Student: What surface does this nanobody cover on its target, a DUF2849 domain-containing protein from Paracoccaceae?

Target: MSRKFIPGVISANDLREGHVVYMNDAGRWVLRLSDAAYLDDPVIAEMWLSIANAQTDRVVGAYLAPATLGPNGPEPAHFREAFRASGPSIEIPGS

Starting nanobody: QVQLVETGGGLVQAGGSLRLSCATSGFTFNIRFMGWYRQAPGKERELVASISSEGYTIYADSVKGRFTISRDNAKNTISLEMNSLKPDDTAVYYCNIIRRDGGYTFNWGQGTQVTVSS

A model of the two together, with the target as the first chain:
């Protein structure tokens, strides 16, 4: 089933430490969602995701995480992404 | 305005090689990607290879191991070394840059024909 493109940020987990990372507008991994590149074009998102997926020695599980653009940069689009963005957690509710 | 000039296309036998070059002129700051797309008759334009501002490369699966993209940042030029060419590589090849200035801006060259005969 084809789905309409949903803007977002590229998120992954650091291979060695396991923490959540985000790709910024220079293609570098950063720790804060607000510093991530907001990707609202499907061609650009696919290009950056291809680069992220090729970095198997640095990150795992790269994907386009839905996000909205707030006054201080990208913000989570829903609870799961908000939970990921809050940093390391002891517990993840359901899903 | 940004201008893109492709060179190096032509007719080549299957198994042969070509080198495409693209020179950019005009406003070239904030480049995020430089690369090559191609379009064969009756098909959609597709990414062939691209290189990011940090030097990461992207290749279509169909060209991995055969094509090599390279970039000269001082000259704002890119090249595509095409080896082991197949008839399926026949297409118009377009040079492309993608800049970041608020949003993403795509700039395209006029294209150069590559024809691979069997």
């Amino acid at each position: 089933m084809s789905r309409k493109f949903i803007p977002g940020v590229i998120s992954a987990n650091d291979l060695r430490e396991g923490h959540v990372v985000y790709m910024n507008d220079a293609g570098r991994w950063v720790l804060r969602l607000s510093d991530a590149a907001y990707l609202d074009d499907p061609v650009i998102a696919e290009m950056w995701l291809s680069i992220a997926n090729a970095q198997t020695d640095r990150v795992v599980g790269a994907y386009l995480a839905p996000a909205t653009l707030g006054p201080n940069g990208p913000e989570p689009a829903h609870f799961r992404e908000a939970f990921r963005a809050s940093g390391p957690s002891i517990e993840i509710p359901g899903s | 305005q940004v201008q893109l000039v492709e060179t190096g296309g032509g007719l080549v036998q299957a198994g042969g090689s070509l080198r495409l070059s693209c020179a950019t002129s005009g406003f070239t700051f904030n480049i995020r990607f430089m690369g090559w797309y191609r379009q064969a008759p009756g098909k959609e334009r597709e990414l062939v290879a691209s290189i990011s501002s940090e030097g990461y490369t992207i290749y279509a699966d169909s060209v991995k191991g055969r094509f090599t993209i390279s970039r000269d940042n001082a000259k704002n030029t890119i090249s595509l070394e095409m080896n082991s060419l197949k008839p399926d590589d026949t297409a118009v090849y377009y040079c492309n840059i993608i800049r970041r200035d608020g949003g993403y801006t795509f700039n395209w060259g006029q294209g150069t024909q590559v024809t691979v005969s069997s």

Tutor: It covers a largely hydrophobic helix face, including target Ile44, Met47, Trp48 and Ile51, and a polar stretch from target Asp25 to Arg28. Numbering is sequential along each chain, with no antibody scheme. All structures and outcomes here are computed, not measured.

Student: What does Ser53Lys in CDR2 do?

Tutor: It ranks better and becomes the working design. Serine grazes target Ala26, while lysine has no steady partner, so the benefit may be indirect. Binder Glu54 trades its salt bridge with target Arg28 for packing on Ala26, and binder Tyr56 leaves target Gln55 and Arg58 to hydrogen-bond with the Gly27 backbone.

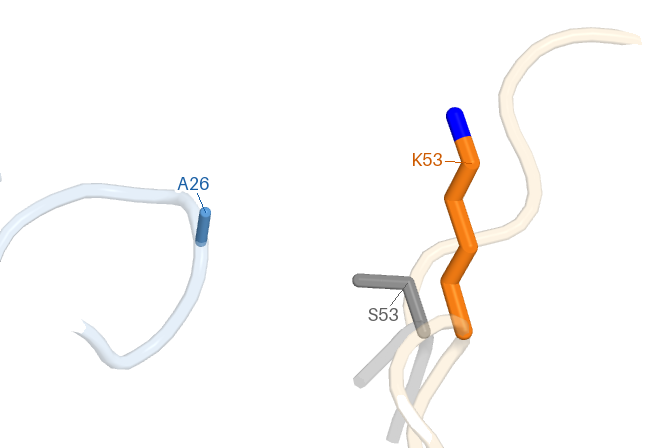
Ser53Lys beside target Ala26, with the old side chain gray, the new one orange and target residues blue. Each close-up shows one of several predicted models, with close polar atoms joined by dashes; a bond that most other predictions lack is treated as absent in the text.

Student: And Phe33Tyr in CDR1?

Tutor: Predicted affinity falls sharply. Phenylalanine rests against target Met47, Trp48 and Ile51, whereas the mutant cannot be placed reliably. Burying a hydroxyl there is probably costly.

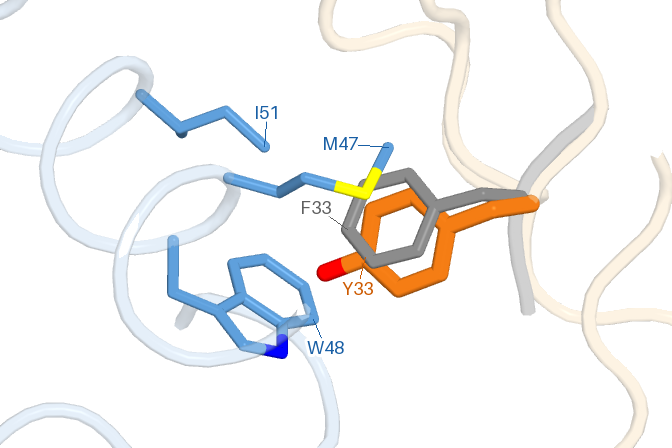
Phe33Tyr overlaid on the earlier pose, with target Met47, Trp48 and Ile51.

Student: What about Ser50Arg in the binder's CDR2?

Tutor: It ranks far worse. Serine only brushes target Met47, and with arginine no convincing complex emerges. A long, charged side chain may not fit.

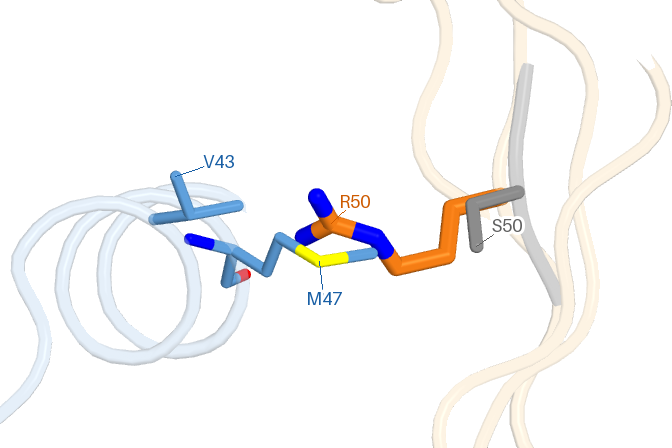
Ser50Arg overlaid on the earlier pose, with target Val43 and Met47.

Student: And Ser50Gly?

Tutor: This too is predicted to impair binding severely, leaving the pose uncertain. The faint contact with target Met47 hardly explains that; serine may support the nanobody's own structure.

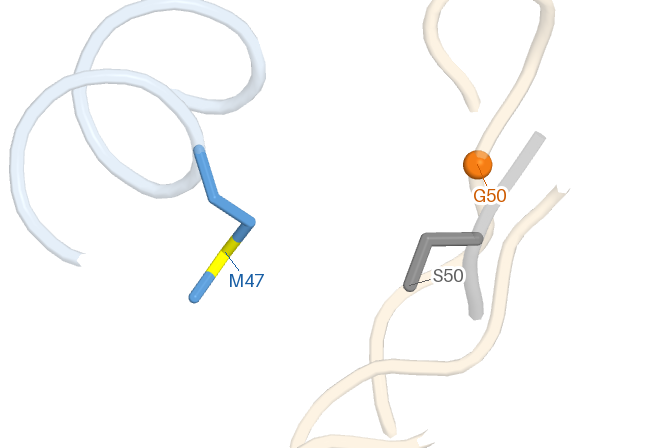
Ser50Gly beside target Met47.

Student: How does Arg32Trp in CDR1 fare?

Tutor: It ranks worse. Like arginine, tryptophan hydrogen-bonds to the target's Asp25 backbone and touches Trp48, and it adds packing against Asp25, Leu39 and Ile44. Binder Tyr104 gains contacts too. These gains don't explain the decline, but losing a positive charge near target Asp25 might.

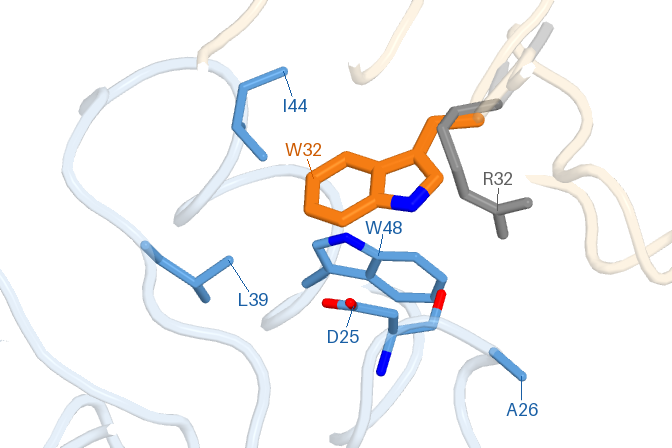
Arg32Trp with target Asp25, Leu39, Ile44 and Trp48.

Student: What happens with Phe33Leu?

Tutor: It is predicted to diminish binding greatly. No dependable pose replaces the ring's fit against target Met47, Trp48 and Ile51. Leucine is also hydrophobic, so size and flatness probably matter.

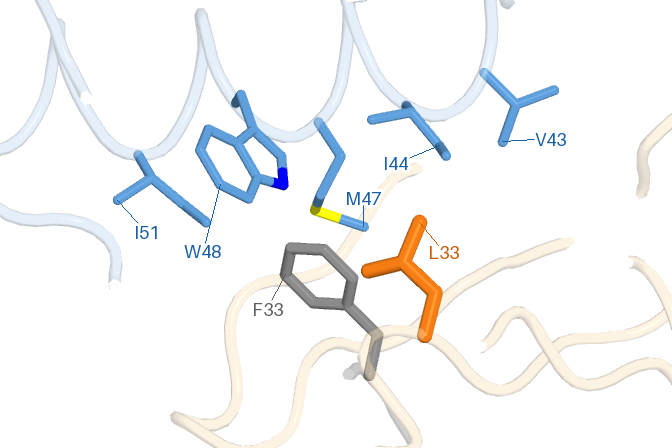
Phe33Leu with target Met47, Trp48 and Ile51.

Student: And Arg32Gly?

Tutor: It ranks far worse, with no trustworthy placement. Glycine removes the side chain that lies by target Asp25 and Trp48, and may also loosen the loop.

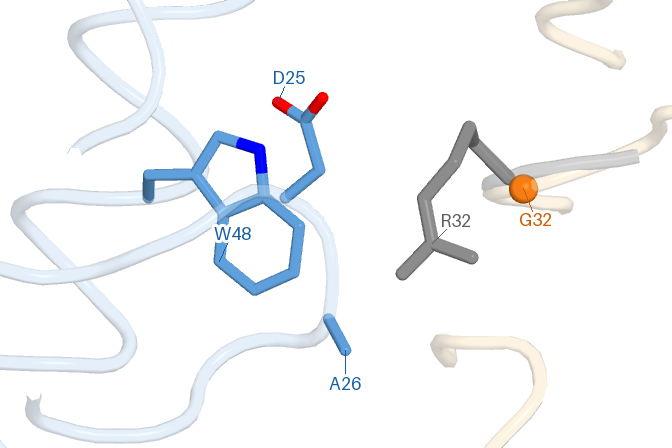
Arg32Gly overlaid on the earlier pose, with target Asp25, Ala26 and Trp48.

Student: What about Arg32His?

Tutor: Predicted affinity falls. Histidine scarcely reaches target Asp25, losing arginine's hydrogen bond and its contact with target Trp48. Binder Tyr56 also loses its bond to target Gly27. Arginine's reach and charge both seem useful.

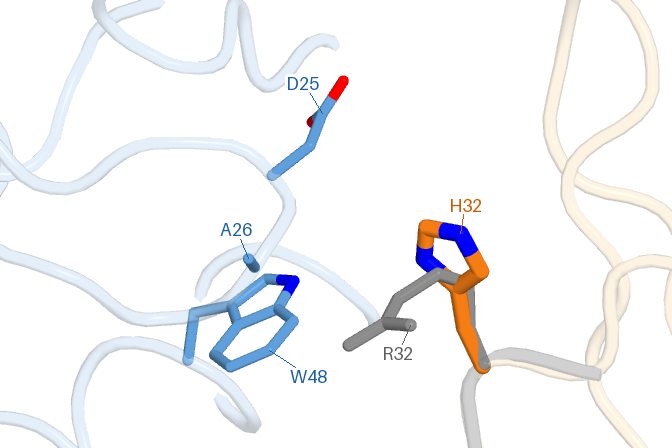
Arg32His with target Asp25, Ala26 and Trp48.

Student: What does Glu54Asp in CDR2 do?

Tutor: It is predicted to boost binding greatly, and joins Lys53 in the working design. Glutamate leans on target Ala26, while the shorter aspartate forms a salt bridge with Arg28, and the pose shifts. Binder Arg32 gains a salt bridge to target Asp25 but leaves Trp48, binder Phe33 exchanges target Met47 for Ala26, and binder Tyr56 loses its bond to target Gly27. Better charge pairing plausibly outweighs the losses.

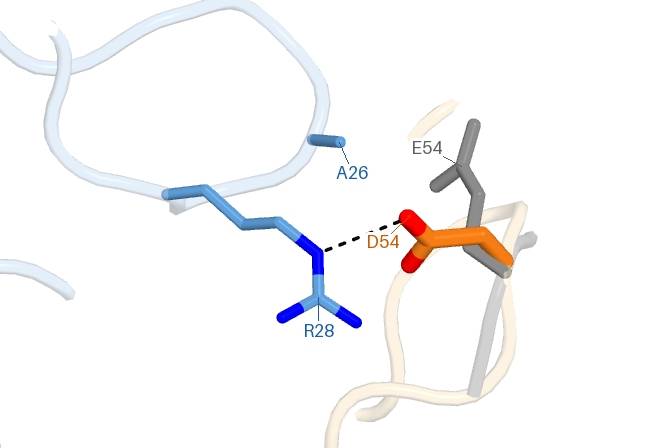
Glu54Asp with target Ala26 and Arg28, the old binder overlaid on the new pose.

Student: And Lys53Glu?

Tutor: It ranks about the same, so lysine stays. In the shifted pose, lysine pairs with target Asp25 and touches Ala26, while glutamate makes no lasting contact. That salt bridge apparently adds little, perhaps because water competes for the charges.

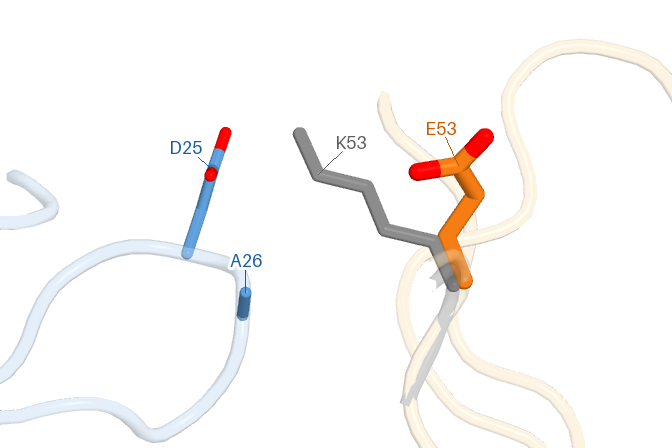
Lys53Glu with target Asp25 and Ala26.

Student: How about Ser52Asp in the same loop?

Tutor: It is predicted to impair binding. Serine sits against target Ala26 and hydrogen-bonds to its backbone; aspartate instead forms a salt bridge with Arg28. Binder Ile58 gains target Ala54, but binder Phe33 and Tyr56 lose contacts. The new charge pair seems not to repay the disturbed fit.

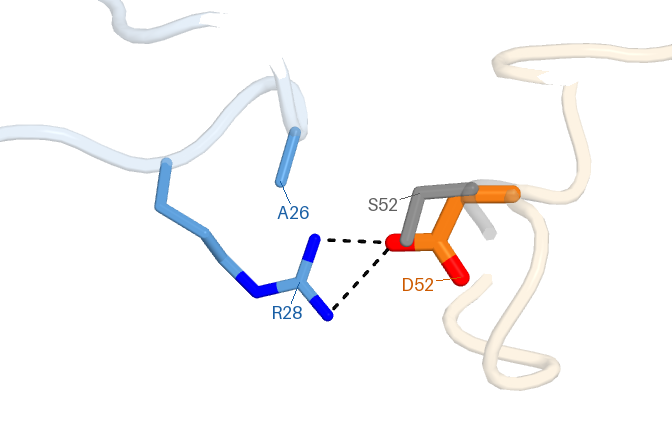
Ser52Asp with target Ala26 and Arg28.

Student: What does Tyr104Trp in CDR3 do?

Tutor: Predicted affinity falls steeply. Tryptophan keeps tyrosine's packing against target Asp25, Leu39, Ile44 and Trp48, loses Ala37 and bonds to the Tyr38 backbone. Its bulk may displace neighbours, since binder Arg100 loses its salt bridge to target Asp25 and binder Arg32 its packing there.

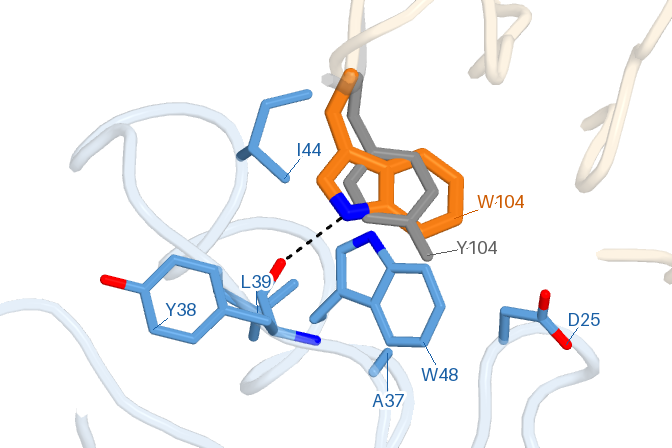
Tyr104Trp with target Asp25, Ala37, Tyr38, Leu39, Ile44 and Trp48.

Student: And Phe106His, also in CDR3?

Tutor: That mutant ranks far worse. Phenylalanine covers target Val43, Ile44 and Met47, while histidine yields no credible pose. A polar ring probably suits this greasy patch poorly.

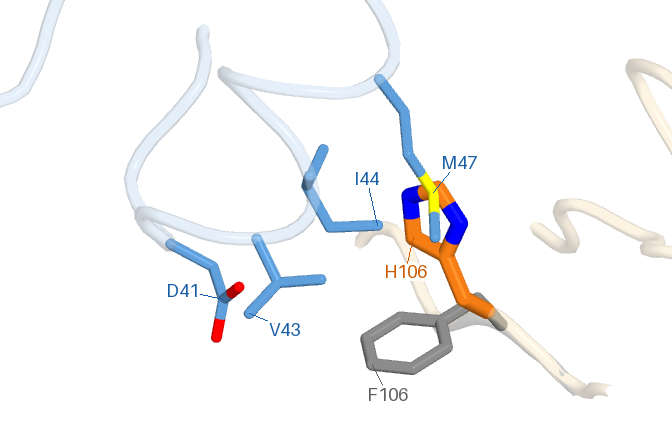
Phe106His overlaid on the earlier pose, with target Val43, Ile44 and Met47.

Student: What about Ile58Asn in CDR2?

Tutor: It is predicted to diminish binding. Isoleucine contacts target Ile51 and Gln55. Asparagine hydrogen-bonds to that glutamine but gives up Ile51, and binder Tyr56 comes off target Gly27. The hydrophobic contact appears to be worth more than the bond.

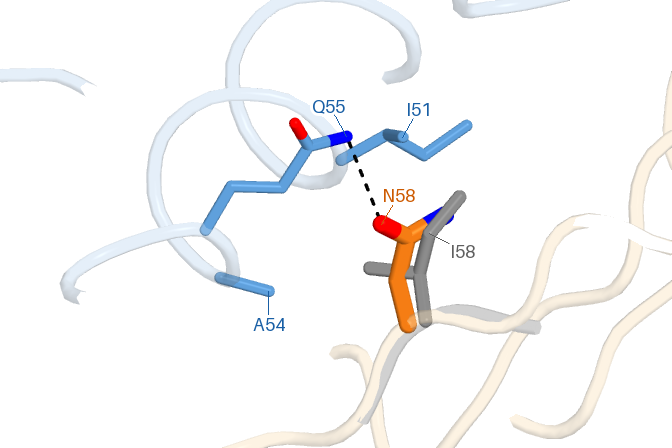
Ile58Asn with target Ile51, Ala54 and Gln55.

Student: And Phe33Asn?

Tutor: It ranks far worse, and its placement is unresolved. In the working design the ring spans target Ala26, Gly27, Trp48 and Ile51, a space that a small polar amide presumably cannot fill.

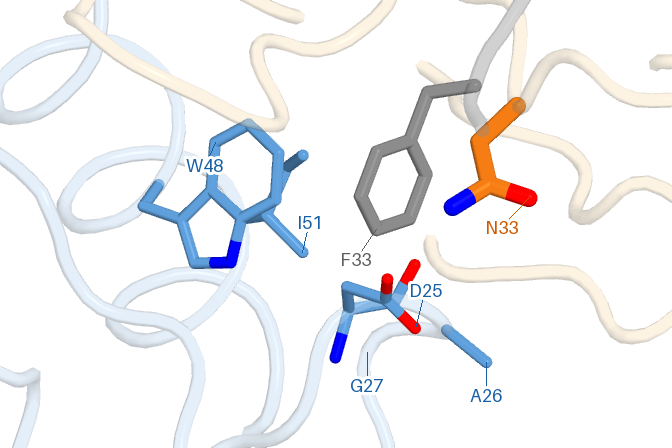
Phe33Asn overlaid on the earlier pose, with target Ala26, Gly27, Trp48 and Ile51.

Student: How does Phe106Ala fare?

Tutor: Predicted affinity rises, and the working design takes this substitution. Alanine gives up target Val43 and Ile44 but keeps Met47, which the binder's framework Tyr37 now also reaches. A small nonpolar group may let the framework settle against the helix without histidine's polarity.

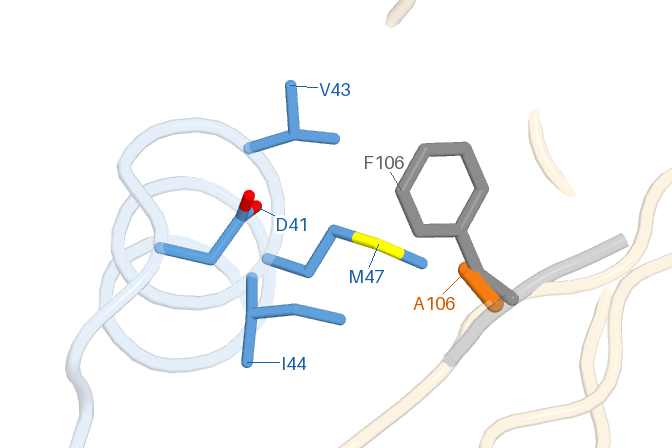
Phe106Ala with target Val43, Ile44 and Met47.

Student: What happens with Tyr104Leu?

Tutor: It is predicted to impair binding severely. Leucine retains target Ile44 and Trp48 but loses tyrosine's hydrogen bond to Asp25 and its packing on Asp25, Ala37 and Leu39. Binder Phe33 and Ser52 also lose hold of target Asp25 and Ala26, respectively, suggesting that tyrosine helps seat the other loops.

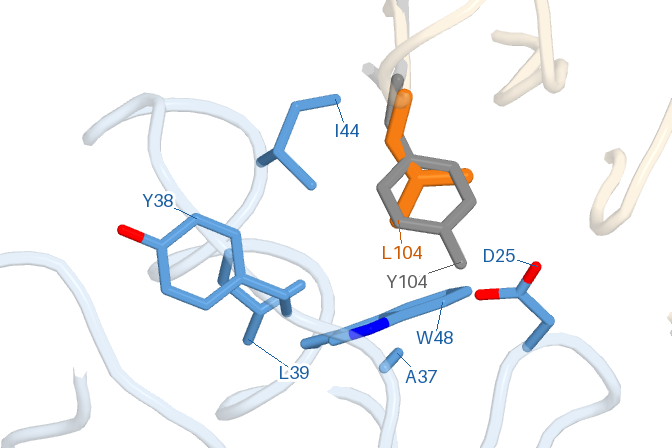
Tyr104Leu with target Asp25, Ala37, Leu39, Ile44 and Trp48.

Student: And Tyr104Lys?

Tutor: It ranks far worse, with no reliable bound arrangement. Lysine could in principle pair with target Asp25, but it probably puts a charge where the ring meets target Leu39, Ile44 and Trp48.

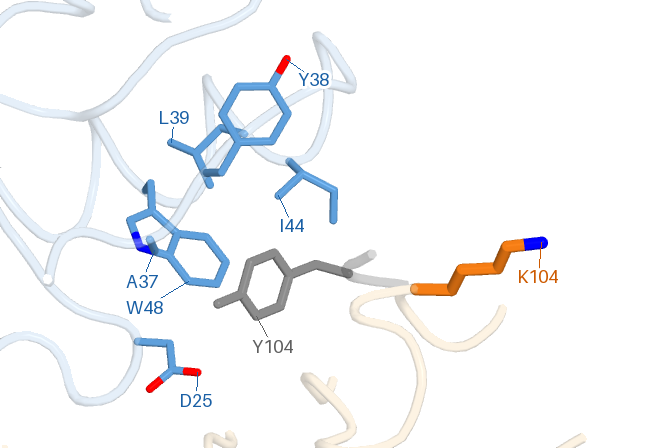
Tyr104Lys overlaid on the earlier pose, with target Asp25, Leu39, Ile44 and Trp48.

Student: What about Ser52Gly?

Tutor: Predicted affinity is essentially unchanged, and serine stays. Glycine merely skims target Ala26 and loses the backbone hydrogen bond, so that bond seems dispensable. Aspartate's drawback here is more likely its size or charge.

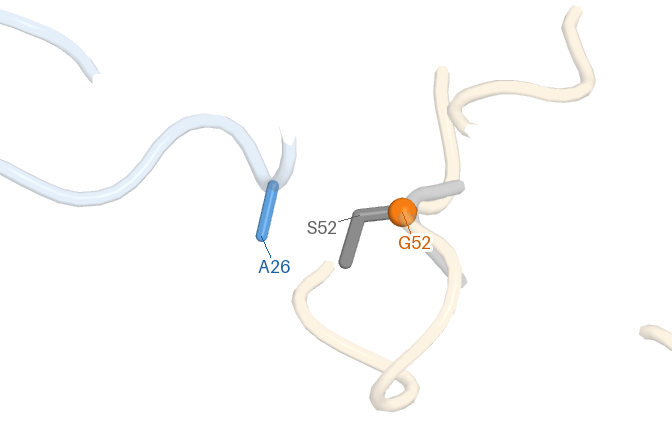
Ser52Gly beside target Ala26.

Student: Which design ranks best overall?

Tutor: Ser53Lys + Glu54Asp + Phe106Ala, which ranks far better than the start and has a confidently predicted interface.

Its sequence: QVQLVETGGGLVQAGGSLRLSCATSGFTFNIRFMGWYRQAPGKERELVASISKDGYTIYADSVKGRFTISRDNAKNTISLEMNSLKPDDTAVYYCNIIRRDGGYTANWGQGTQVTVSS

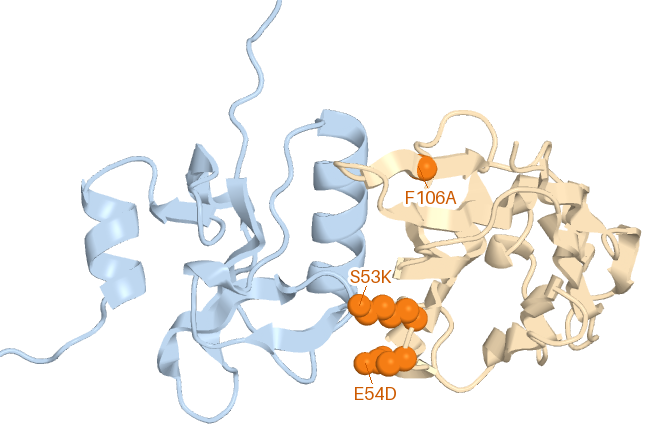
The final complex, with the target pale blue, the binder pale orange and side chains that differ from the start as orange spheres.

Student: So what does this target want from a binder?

Tutor: The predictions favor phenylalanine at binder position 33 and tyrosine at 104, each bridging the target's helix and its Asp25 loop. Every replacement tried at either ranks far worse, even aromatic ones. Around them, the favored design pairs binder Arg32 and Arg100 with target Asp25, and a short acid, binder Asp54, with target Arg28.

Elsewhere on the binder, they favor hydrophobic Ile58, small nonpolar Ala106, serine at 50 and a small neutral residue at 52, while 53 tolerates either charge. They argue against putting polar groups on the hydrophobic helix face, and against adding bulk or salt bridges at the expense of neighbouring contacts.